An aspartate in a surface loop marks this site, its negative charge set beside a helix ending in small, nonpolar side chains. It belongs to the target, a HAD-superfamily hydrolase from Halodesulfurarchaeum, and the binder is a nanobody. All structures and outcomes here are model predictions, and experiments might tell a different story.

The target: MHVVFDMDGVLLDSQAELGWLDRALDETLQAFDIEPTPERRELLYPPNLRNFEQAAKDLGVPPAELWPVRHRHYVQEKERALKTGQIVPFPDIQQVHTLAQEHPVSIISNSPESIVETFVAVADLDAVVAHWIGRGDDLETIERMKPDPAFYEDLVDRAGPDEYVYVGDTSSDALFAQRTGMDFVHLDRSGGQVSSLAGAIELIRGGN

The starting nanobody, numbered sequentially along its chain: EVQLVESGGGLVQAGGSLRLSCVASGITKLSNAMAWYRQPPGNERDWVATIIREYTDYADSVKGRFTVSRDNAKNTLYLQMNSLEPEDTATYYCWDIRLQIWGQGTLVTVSS

Folding the sequences together gives this model.
């Protein structure tokens, strides 16, 4: 059994402080002389490529020009937030170390892969996690994000066939697990039935 | 229980140097990600420097003057502070980012 974790909202408390995200989106808009507003920030955080292309049209900026600037500021601000401890691993991150003694552990995230790499280092997971996969840098890589199975297929190519269990926190994570055929453990840090890594790991072990 | 203890603070004249130490106990090795913060009198804590393994980064106000380093064999984080200015007067704290544990702090006073 190979256990696969989402990063944001599962291992990394990236919603504890959102000033970094607002800065990244504001800097993106300002690079094109667009006045930042909450509505315009939301346009820069689309669920898919089609929505990003429409957002770019609404802003009057070609998508191929908008995305590299948005990606650069997003990476810069999220990496700074990680490195300064404004966003941190959840306090129970040590449970991943314990689980990794029993099962291979990997990370799949829609965050940029460089951010996943920084998180792995910050959380002391670099000798513990077998593989980490994040989003690429180019506009086209939006289509590869969860719930698309592409990141799962990449993981299987690296690690080989196995029984995979996915731990995620959103409806997009549930759909990703459904599309890939992975067993799904829903971890909801806001107070669901499973709200901690210990609880999630207990379900994984209880499936024995 | 993991504890962080800072030392090396004191009174120094402007232009002087100090080396701060942060010793971690209750763990077998320092976490990859350690940081220094400082709290000027009557103000909030400000980020100073971070080390992640061997990668280092600094606040703009201290770049070129301060150096963060680590000695994993001694479970010790260091902050070398050179060319000190009165604006560097603060209580300095080390912080383990993964464990979210603060030290108790060491006072640095820079006189003009």
């Amino acid at each position: 059994m190979h256990v696969v974790f989402d990063m944001d909202g599962v291992l990394l408390d990236s919603q504890a402080e959102l000033g970094w995200l607002d800065r990244a989106l504001d800097e993106t808009l300002q690079a094109f002389d667009i006045e930042p507003t909450p509505e315009r920030r939301e346009l820069l955080y689309p669920p898919n490529l089609r929505n990003f292309e429409q957002a770019a049209k609404d802003l009057g900026v070609p998508p191929a020009e908008l995305w590299p600037v948005r990606h650069r500021h997003y990476v810069q601000e999220k990496e700074r937030a990680l490195k300064t401890g404004q966003i941190v691993p959840f306090p129970d991150i040590q449970q991943v170390h314990t689980l990794a003694q029993e099962h291979p552990v990997s990370i799949i995230s829609n965050s940029p892969e460089s951010i996943v790499e920084t998180f792995v280092a910050v959380a002391d997971l670099d000798a513990v996690v077998a593989h980490w996969i994040g989003r690429g840098d180019d506009l086209e890589t939006i289509e590869r994000m969860k719930p698309d199975p592409a990141f799962y297929e990449d993981l299987v190519d690296r690690a080989g066939p196995d029984e995979y269990v996915y731990v995620g926190d959103t409806s997009s994570d549930a759909l990703f697990a459904q599309r890939t055929g992975m067993d799904f453990v829903h971890l909801d840090r806001s107070g669901g039935q499973v709200s901690s890594l210990a609880g999630a790991i207990e379900l994984i072990r209880g499936g024995n | 229980e993991v504890q962080l203890v800072e030392s090396g603070g004191g009174l120094v004249q402007a232009g002087g140097s100090l080396r701060l130490s942060c010793v971690a106990s209750g763990i077998t090795k320092l976490s990859n990600a350690m940081a220094w913060y400082r709290q000027p009198p009557g103000n909030e804590r400000d980020w100073v420097a971070t080390i992640i393994r061997e990668y280092t980064d600094y606040a703009d106000s201290v770049k070129g003057r301060f150096t963060v380093s680590r000695d994993n064999a001694k479970n010790t984080l260091y902050l070398q502070m050179n060319s000190l200015e009165p604006e560097d007067t603060a209580t300095y704290y080390c912080w383990d980012i993964r464990l979210q544990i603060w030290g108790q702090g060491t006072l640095v006073t820079v006189s003009s």

The aspartate is the target's Asp124. Each step mutates the nanobody and compares the result with the baseline, the best design so far.

What does p.Tyr55Ser+p.Arg98Tyr do? In CDR2, Tyr55 packs and hydrogen-bonds against target Lys83. In CDR3, Arg98 salt-bridges to target Asp124, hydrogen-bonds to Gln94 and lies against Ile93 and Ala123. The variant ranks about the same, so the baseline stays. Ser55 makes no lasting contact, while Tyr98 rests on target Ile93, Gln94, His97 and Ala123, perhaps offsetting the lost bonds.

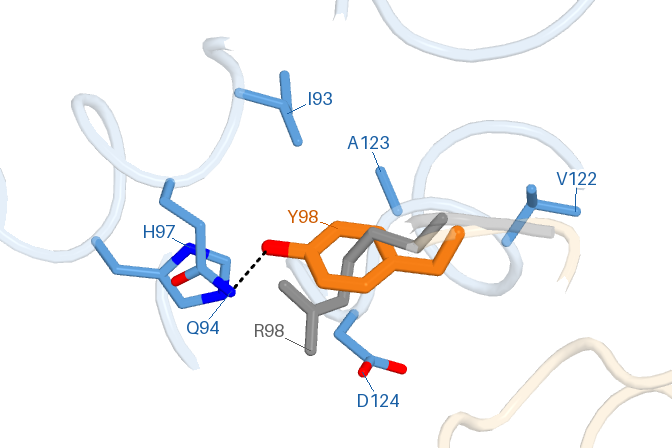
p.Arg98Tyr near target Ile93, Gln94, His97 and Asp124, with the old side chain gray, the new one orange and target residues blue. Each close-up shows one of several predicted models, with close polar atoms joined by dashes; the text follows the consensus of the predictions, so the two can differ.

How does p.Arg53Ala+p.Arg98Leu fare? CDR2's Arg53 pairs with target Asp126, as Arg98 does with Asp124. The change is predicted to impair binding and is dropped. Ala53 loses touch, and Leu98 lies against target Pro89. The binder's Asn32 also loses a hydrogen bond to Asp124, and its Trp95 leaves target Gly85. Giving up both salt bridges without compensation may loosen neighboring contacts.

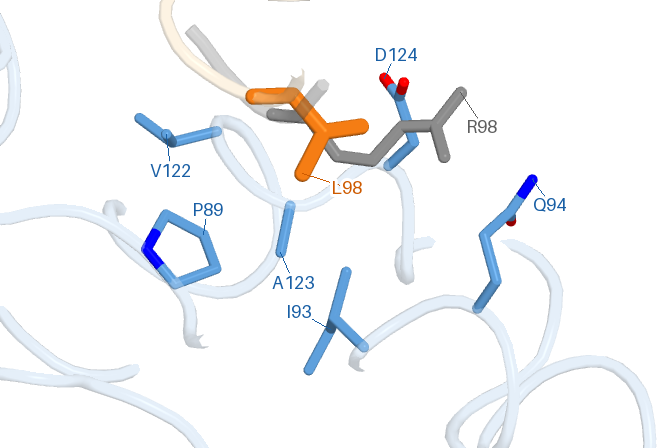
p.Arg98Leu with target Pro89, Ile93, Gln94 and Asp124.

And p.Arg53Gly+p.Arg98Gly, at the same aspartate-pairing arginines? This ranks worse and is set aside. Gly53 has no stable contact, and Gly98 only grazes target Ile93 and Val122. The binder's Asn32 loses its hydrogen bonds to Asp124, and Trp95 again leaves target Gly85, suggesting a similar loosening.

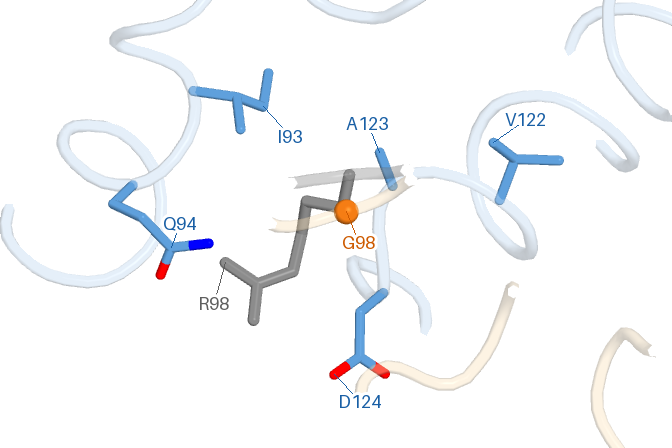
p.Arg98Gly with target Ile93, Gln94 and Asp124.

What comes of p.Ala33Trp+p.Gln100Met? CDR1's Ala33 sits against target Val122, while CDR3's Gln100 rests on target Val88 and hydrogen-bonds to the Pro89 backbone. The pair is expected to reduce affinity greatly and is discarded. The variant cannot be placed reliably on the target. Tryptophan may be too large for alanine's spot, though methionine also lacks glutamine's hydrogen-bonding amide.

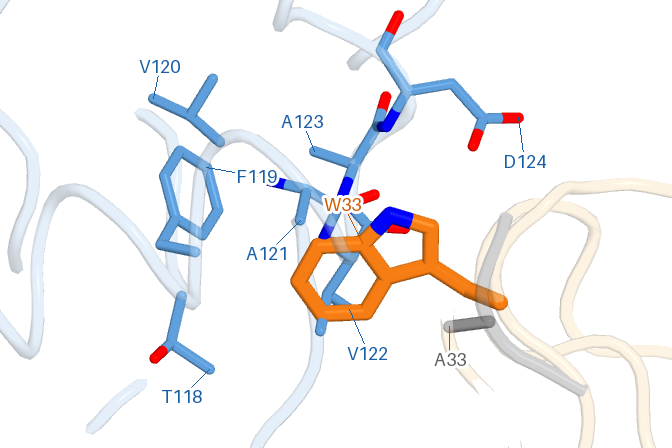
p.Ala33Trp, laid onto the baseline's pose, near target Ala121, Val122 and Ala123.

Where does p.Ser31Asn+p.Ile97Tyr lead? CDR1's Ser31 brushes target Asp124, and CDR3's Ile97 lightly touches target Leu82, Lys83, Gly85, Val88, Pro89 and Val122. It ranks far worse, leaving the baseline in place. No dependable pose emerges. Tyrosine's hydroxyl might sit poorly in these largely nonpolar surroundings, but the contacts cannot settle the cause.

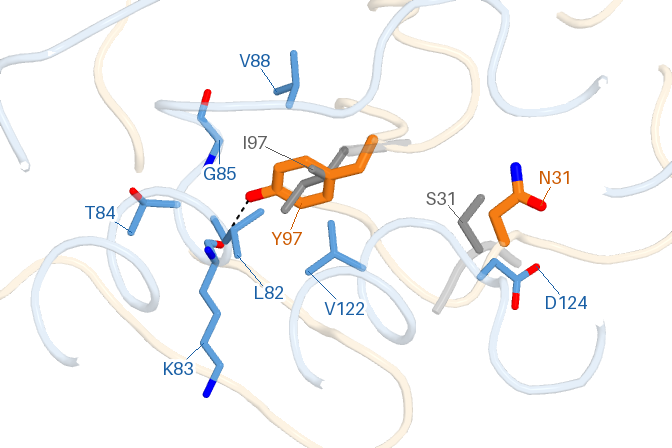
p.Ile97Tyr and p.Ser31Asn with target Lys83, Gly85, Val122 and Asp124.

What about p.Ser31Phe+p.Ile52Gly? Ser31 skims target Asp124, while CDR2's Ile52 nestles against target Lys83, Ala121 and Val122. Binding is predicted to be severely impaired, and neither mutation is kept. The binding position becomes uncertain. Glycine probably leaves a hole in the nonpolar packing, and phenylalanine offers a carboxylate little.

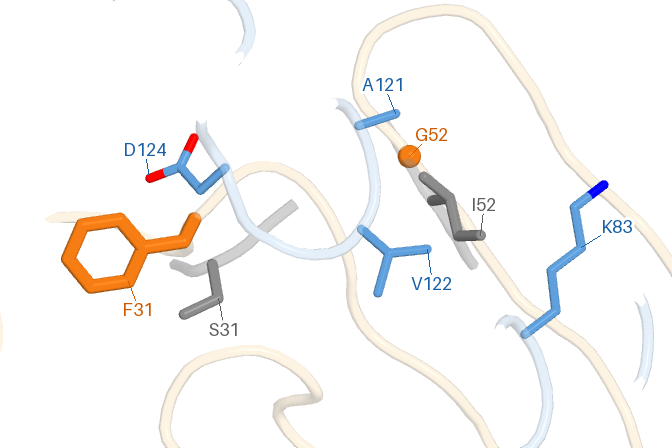
p.Ile52Gly and p.Ser31Phe with target Lys83, Ala121, Val122 and Asp124.

What happens with p.Ser31Thr+p.Asn32Ser+p.Arg53Ser+p.Tyr55Val? CDR1's Asn32 hydrogen-bonds to the target's Ala121 backbone and, through both side chain and backbone, to Asp124. Ser31, Arg53 and Tyr55 meet target Asp124, Asp126 and Lys83, respectively. The set ranks far worse and is abandoned. There is no trustworthy pose to inspect. Serine may be too short to reproduce asparagine's bonds, although the other mutations could contribute.

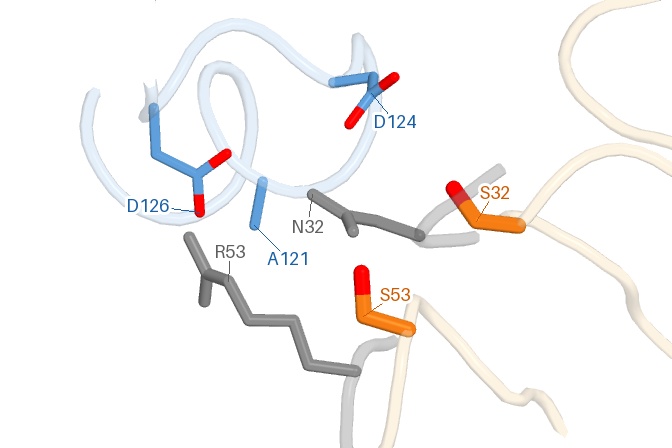
p.Asn32Ser and p.Arg53Ser with target Ala121, Asp124 and Asp126.

How does the site take p.Asn32Asp+p.Arg98Gly? Both original residues engage target Asp124, Asn32 by hydrogen bonds and Arg98 by a salt bridge. A large reduction in affinity is expected, so the baseline holds. The complex is not reliably modelled. Aspartate keeps asparagine's shape but swaps a hydrogen-bond donor for a negative charge, which Asp124 would likely repel.

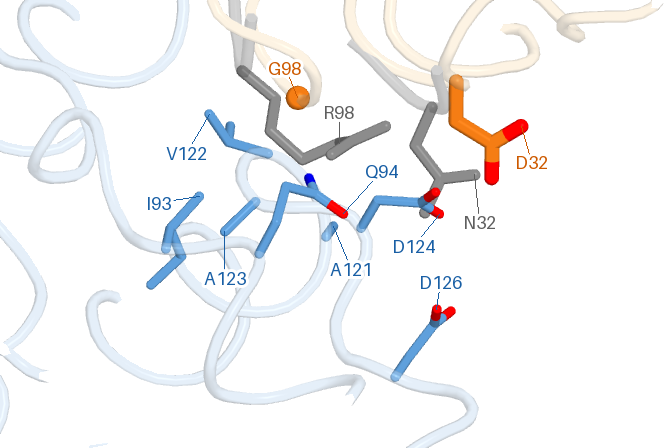
p.Arg98Gly and p.Asn32Asp with target Gln94, Ala121, Asp124 and Asp126.

What follows from p.Ser31Ile+p.Ile52Tyr+p.Arg53Met+p.Arg98Glu? Ser31 grazes target Asp124, Ile52 packs on target Lys83, Ala121 and Val122, and the arginines pair with the target's aspartates. These mutations are predicted to impair binding heavily and go no further. No clear pose results. Glutamate near Asp124 and a bulky ring at binder position 52 are plausible causes, neither tested alone.

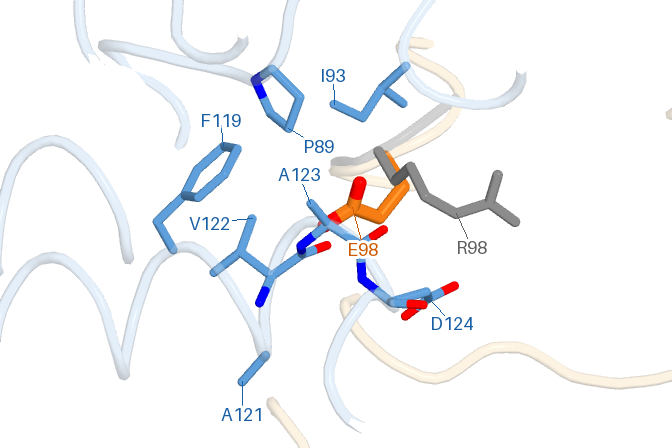
p.Arg98Glu, laid onto the baseline's pose, near target Ile93, Ala123 and Asp124.

What is the effect of p.Ala33Gly+p.Tyr55Ser? Ala33 rests on target Val122, and Tyr55 on target Lys83. The ranking is essentially unchanged, and so is the baseline. Both new residues only brush those partners, while the binder's Ile97 settles onto Val122, possibly compensating. Tyr55 again looks dispensable.

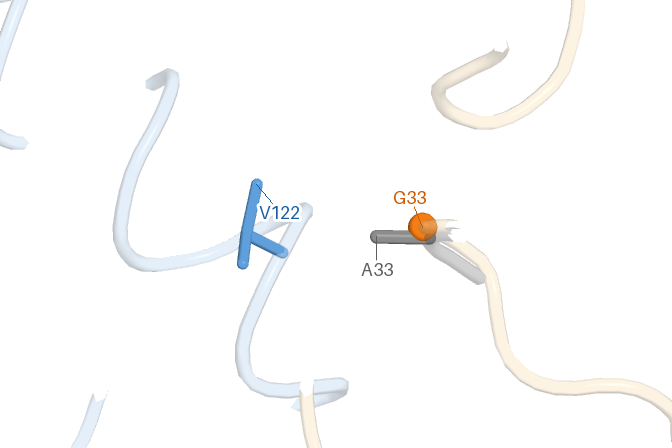
p.Ala33Gly beside target Val122.

And what of p.Arg98Ala+p.Gln100Gly? Arg98 reaches target Ile93, Gln94, Ala123 and Asp124, while Gln100 holds target Val88 and the Pro89 backbone. This is expected to reduce affinity and is not adopted. The pose is uncertain. Trimming both side chains, with nothing added nearby, may leave CDR3 too little grip.

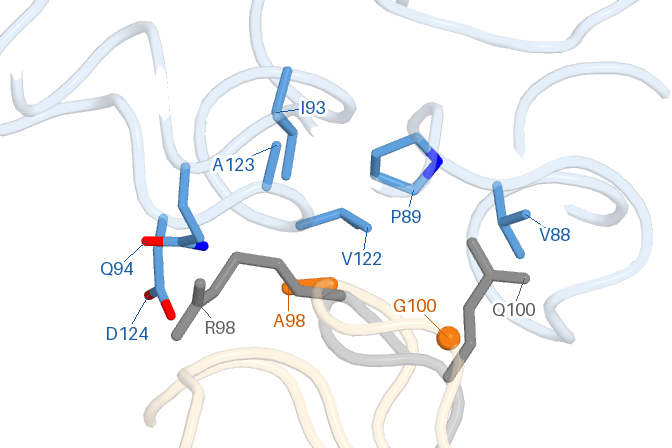
p.Arg98Ala and p.Gln100Gly with target Val88, Pro89, Gln94 and Asp124.

How does p.Asn32Ile+p.Tyr55Phe compare? Asn32 hydrogen-bonds to target Ala121 and Asp124, and Tyr55 to target Lys83. It ranks far below the baseline and is rejected. No convincing pose is found. Since binder position 55 has tolerated serine, the likelier cause is isoleucine, whose side chain cannot hydrogen-bond.

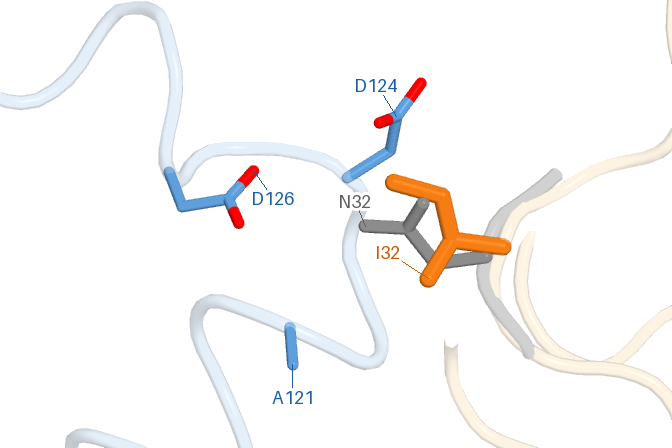
p.Asn32Ile with target Ala121, Asp124 and Asp126.

What does p.Lys29Arg+p.Ser31Arg+p.Ile97Phe+p.Arg98Ala bring? CDR1's Lys29 has no lasting contact, Ser31 brushes target Asp124, Ile97 loosely touches the patch around target Val122, and Arg98 salt-bridges to Asp124. The combination is predicted to improve binding and becomes the baseline.

Arg29 and Arg31 both form salt bridges with target Asp124, and Phe97 packs against target Lys83, Gly85 and Val122. Ala98 touches target Ala123 and hydrogen-bonds through its backbone to Gln94. The binder's Leu99 gains contact with Gln94 and its Gln100 bonds to the target's Phe90 backbone, though Trp95 leaves Gly85. CDR1 seems to take over the charge pairing while CDR3 fits more closely, but no single mutation can be credited.

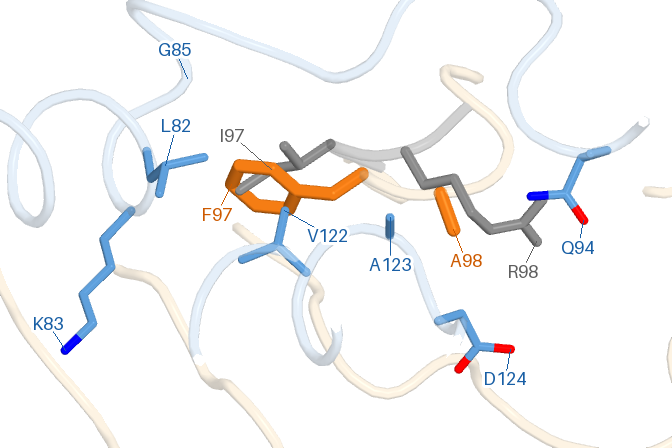
p.Arg98Ala and p.Ile97Phe with target Lys83, Gly85, Gln94, Val122 and Ala123.

What changes with p.Arg31Thr+p.Met34Leu? Arg31 packs and salt-bridges against target Asp124, while CDR1's Met34 has no steady contact. The variant ranks better, and both mutations carry forward. Thr31 still rests on Asp124 without the salt bridge, and Leu34 stays off the target. The contacts do not explain the gain, though Arg29 may already supply enough positive charge.

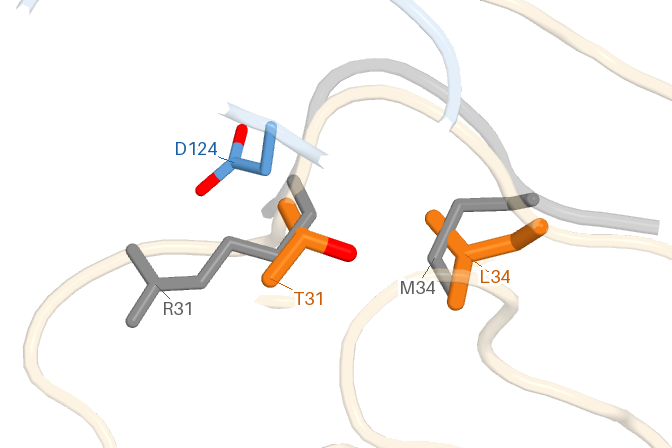
p.Arg31Thr and p.Met34Leu with target Asp124.

How does p.Arg53Tyr+p.Tyr55Asp turn out? In this baseline, Arg53 lies on target Ala121 and salt-bridges to Asp126, while Tyr55 rests on target Lys83. The pair is expected to enhance affinity and is kept. Tyr53 packs on Ala121 and Asp126 and hydrogen-bonds to the latter, so a ring with a hydroxyl apparently can replace the charge. Asp55 makes no stable contact, but the binder's Asp57 gains a salt bridge to Lys83 and its Thr50 packs there, perhaps using room the old tyrosine vacated.

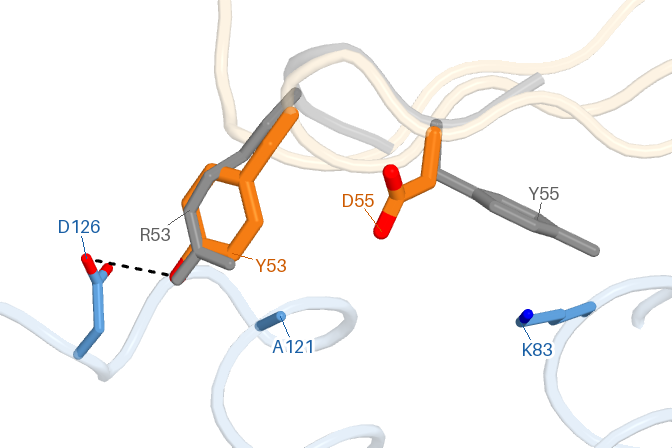
p.Arg53Tyr and p.Tyr55Asp with target Lys83, Ala121 and Asp126.

The best design overall carries p.Lys29Arg+p.Ser31Thr+p.Met34Leu+p.Arg53Tyr+p.Tyr55Asp+p.Ile97Phe+p.Arg98Ala. It ranks far better than the start, with a confidently predicted interface.

Its sequence: EVQLVESGGGLVQAGGSLRLSCVASGITRLTNALAWYRQPPGNERDWVATIIYEDTDYADSVKGRFTVSRDNAKNTLYLQMNSLEPEDTATYYCWDFALQIWGQGTLVTVSS

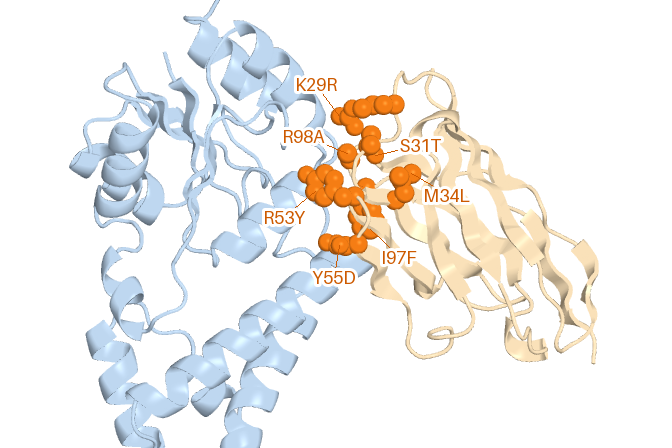
The final complex, target pale blue and binder pale orange, with side chains that differ from the start as orange spheres.

What does this target want from a binder? At its Asp124 and Asp126, the predictions favor hydrogen-bond donors with a positive charge nearby, supplied by the binder's Asn32, Tyr53 and Arg29. Around target Val122 and Lys83 they favor nonpolar packing from Ile52 and Phe97, a small residue at binder position 33, and Asp57 to meet the lysine's charge. The binder's Tyr37, Thr50 and Gln100 hydrogen-bond to the target's backbone, while position 98 can be small when Asp124 is paired from elsewhere.

The predictions disfavor replacing the binder's Asn32, Ile52 or Gln100, putting bulk at position 33, placing acids near target Asp124, and removing both salt bridges to the aspartates without substitute contacts. These mutations always came in combination, so each preference remains an inference.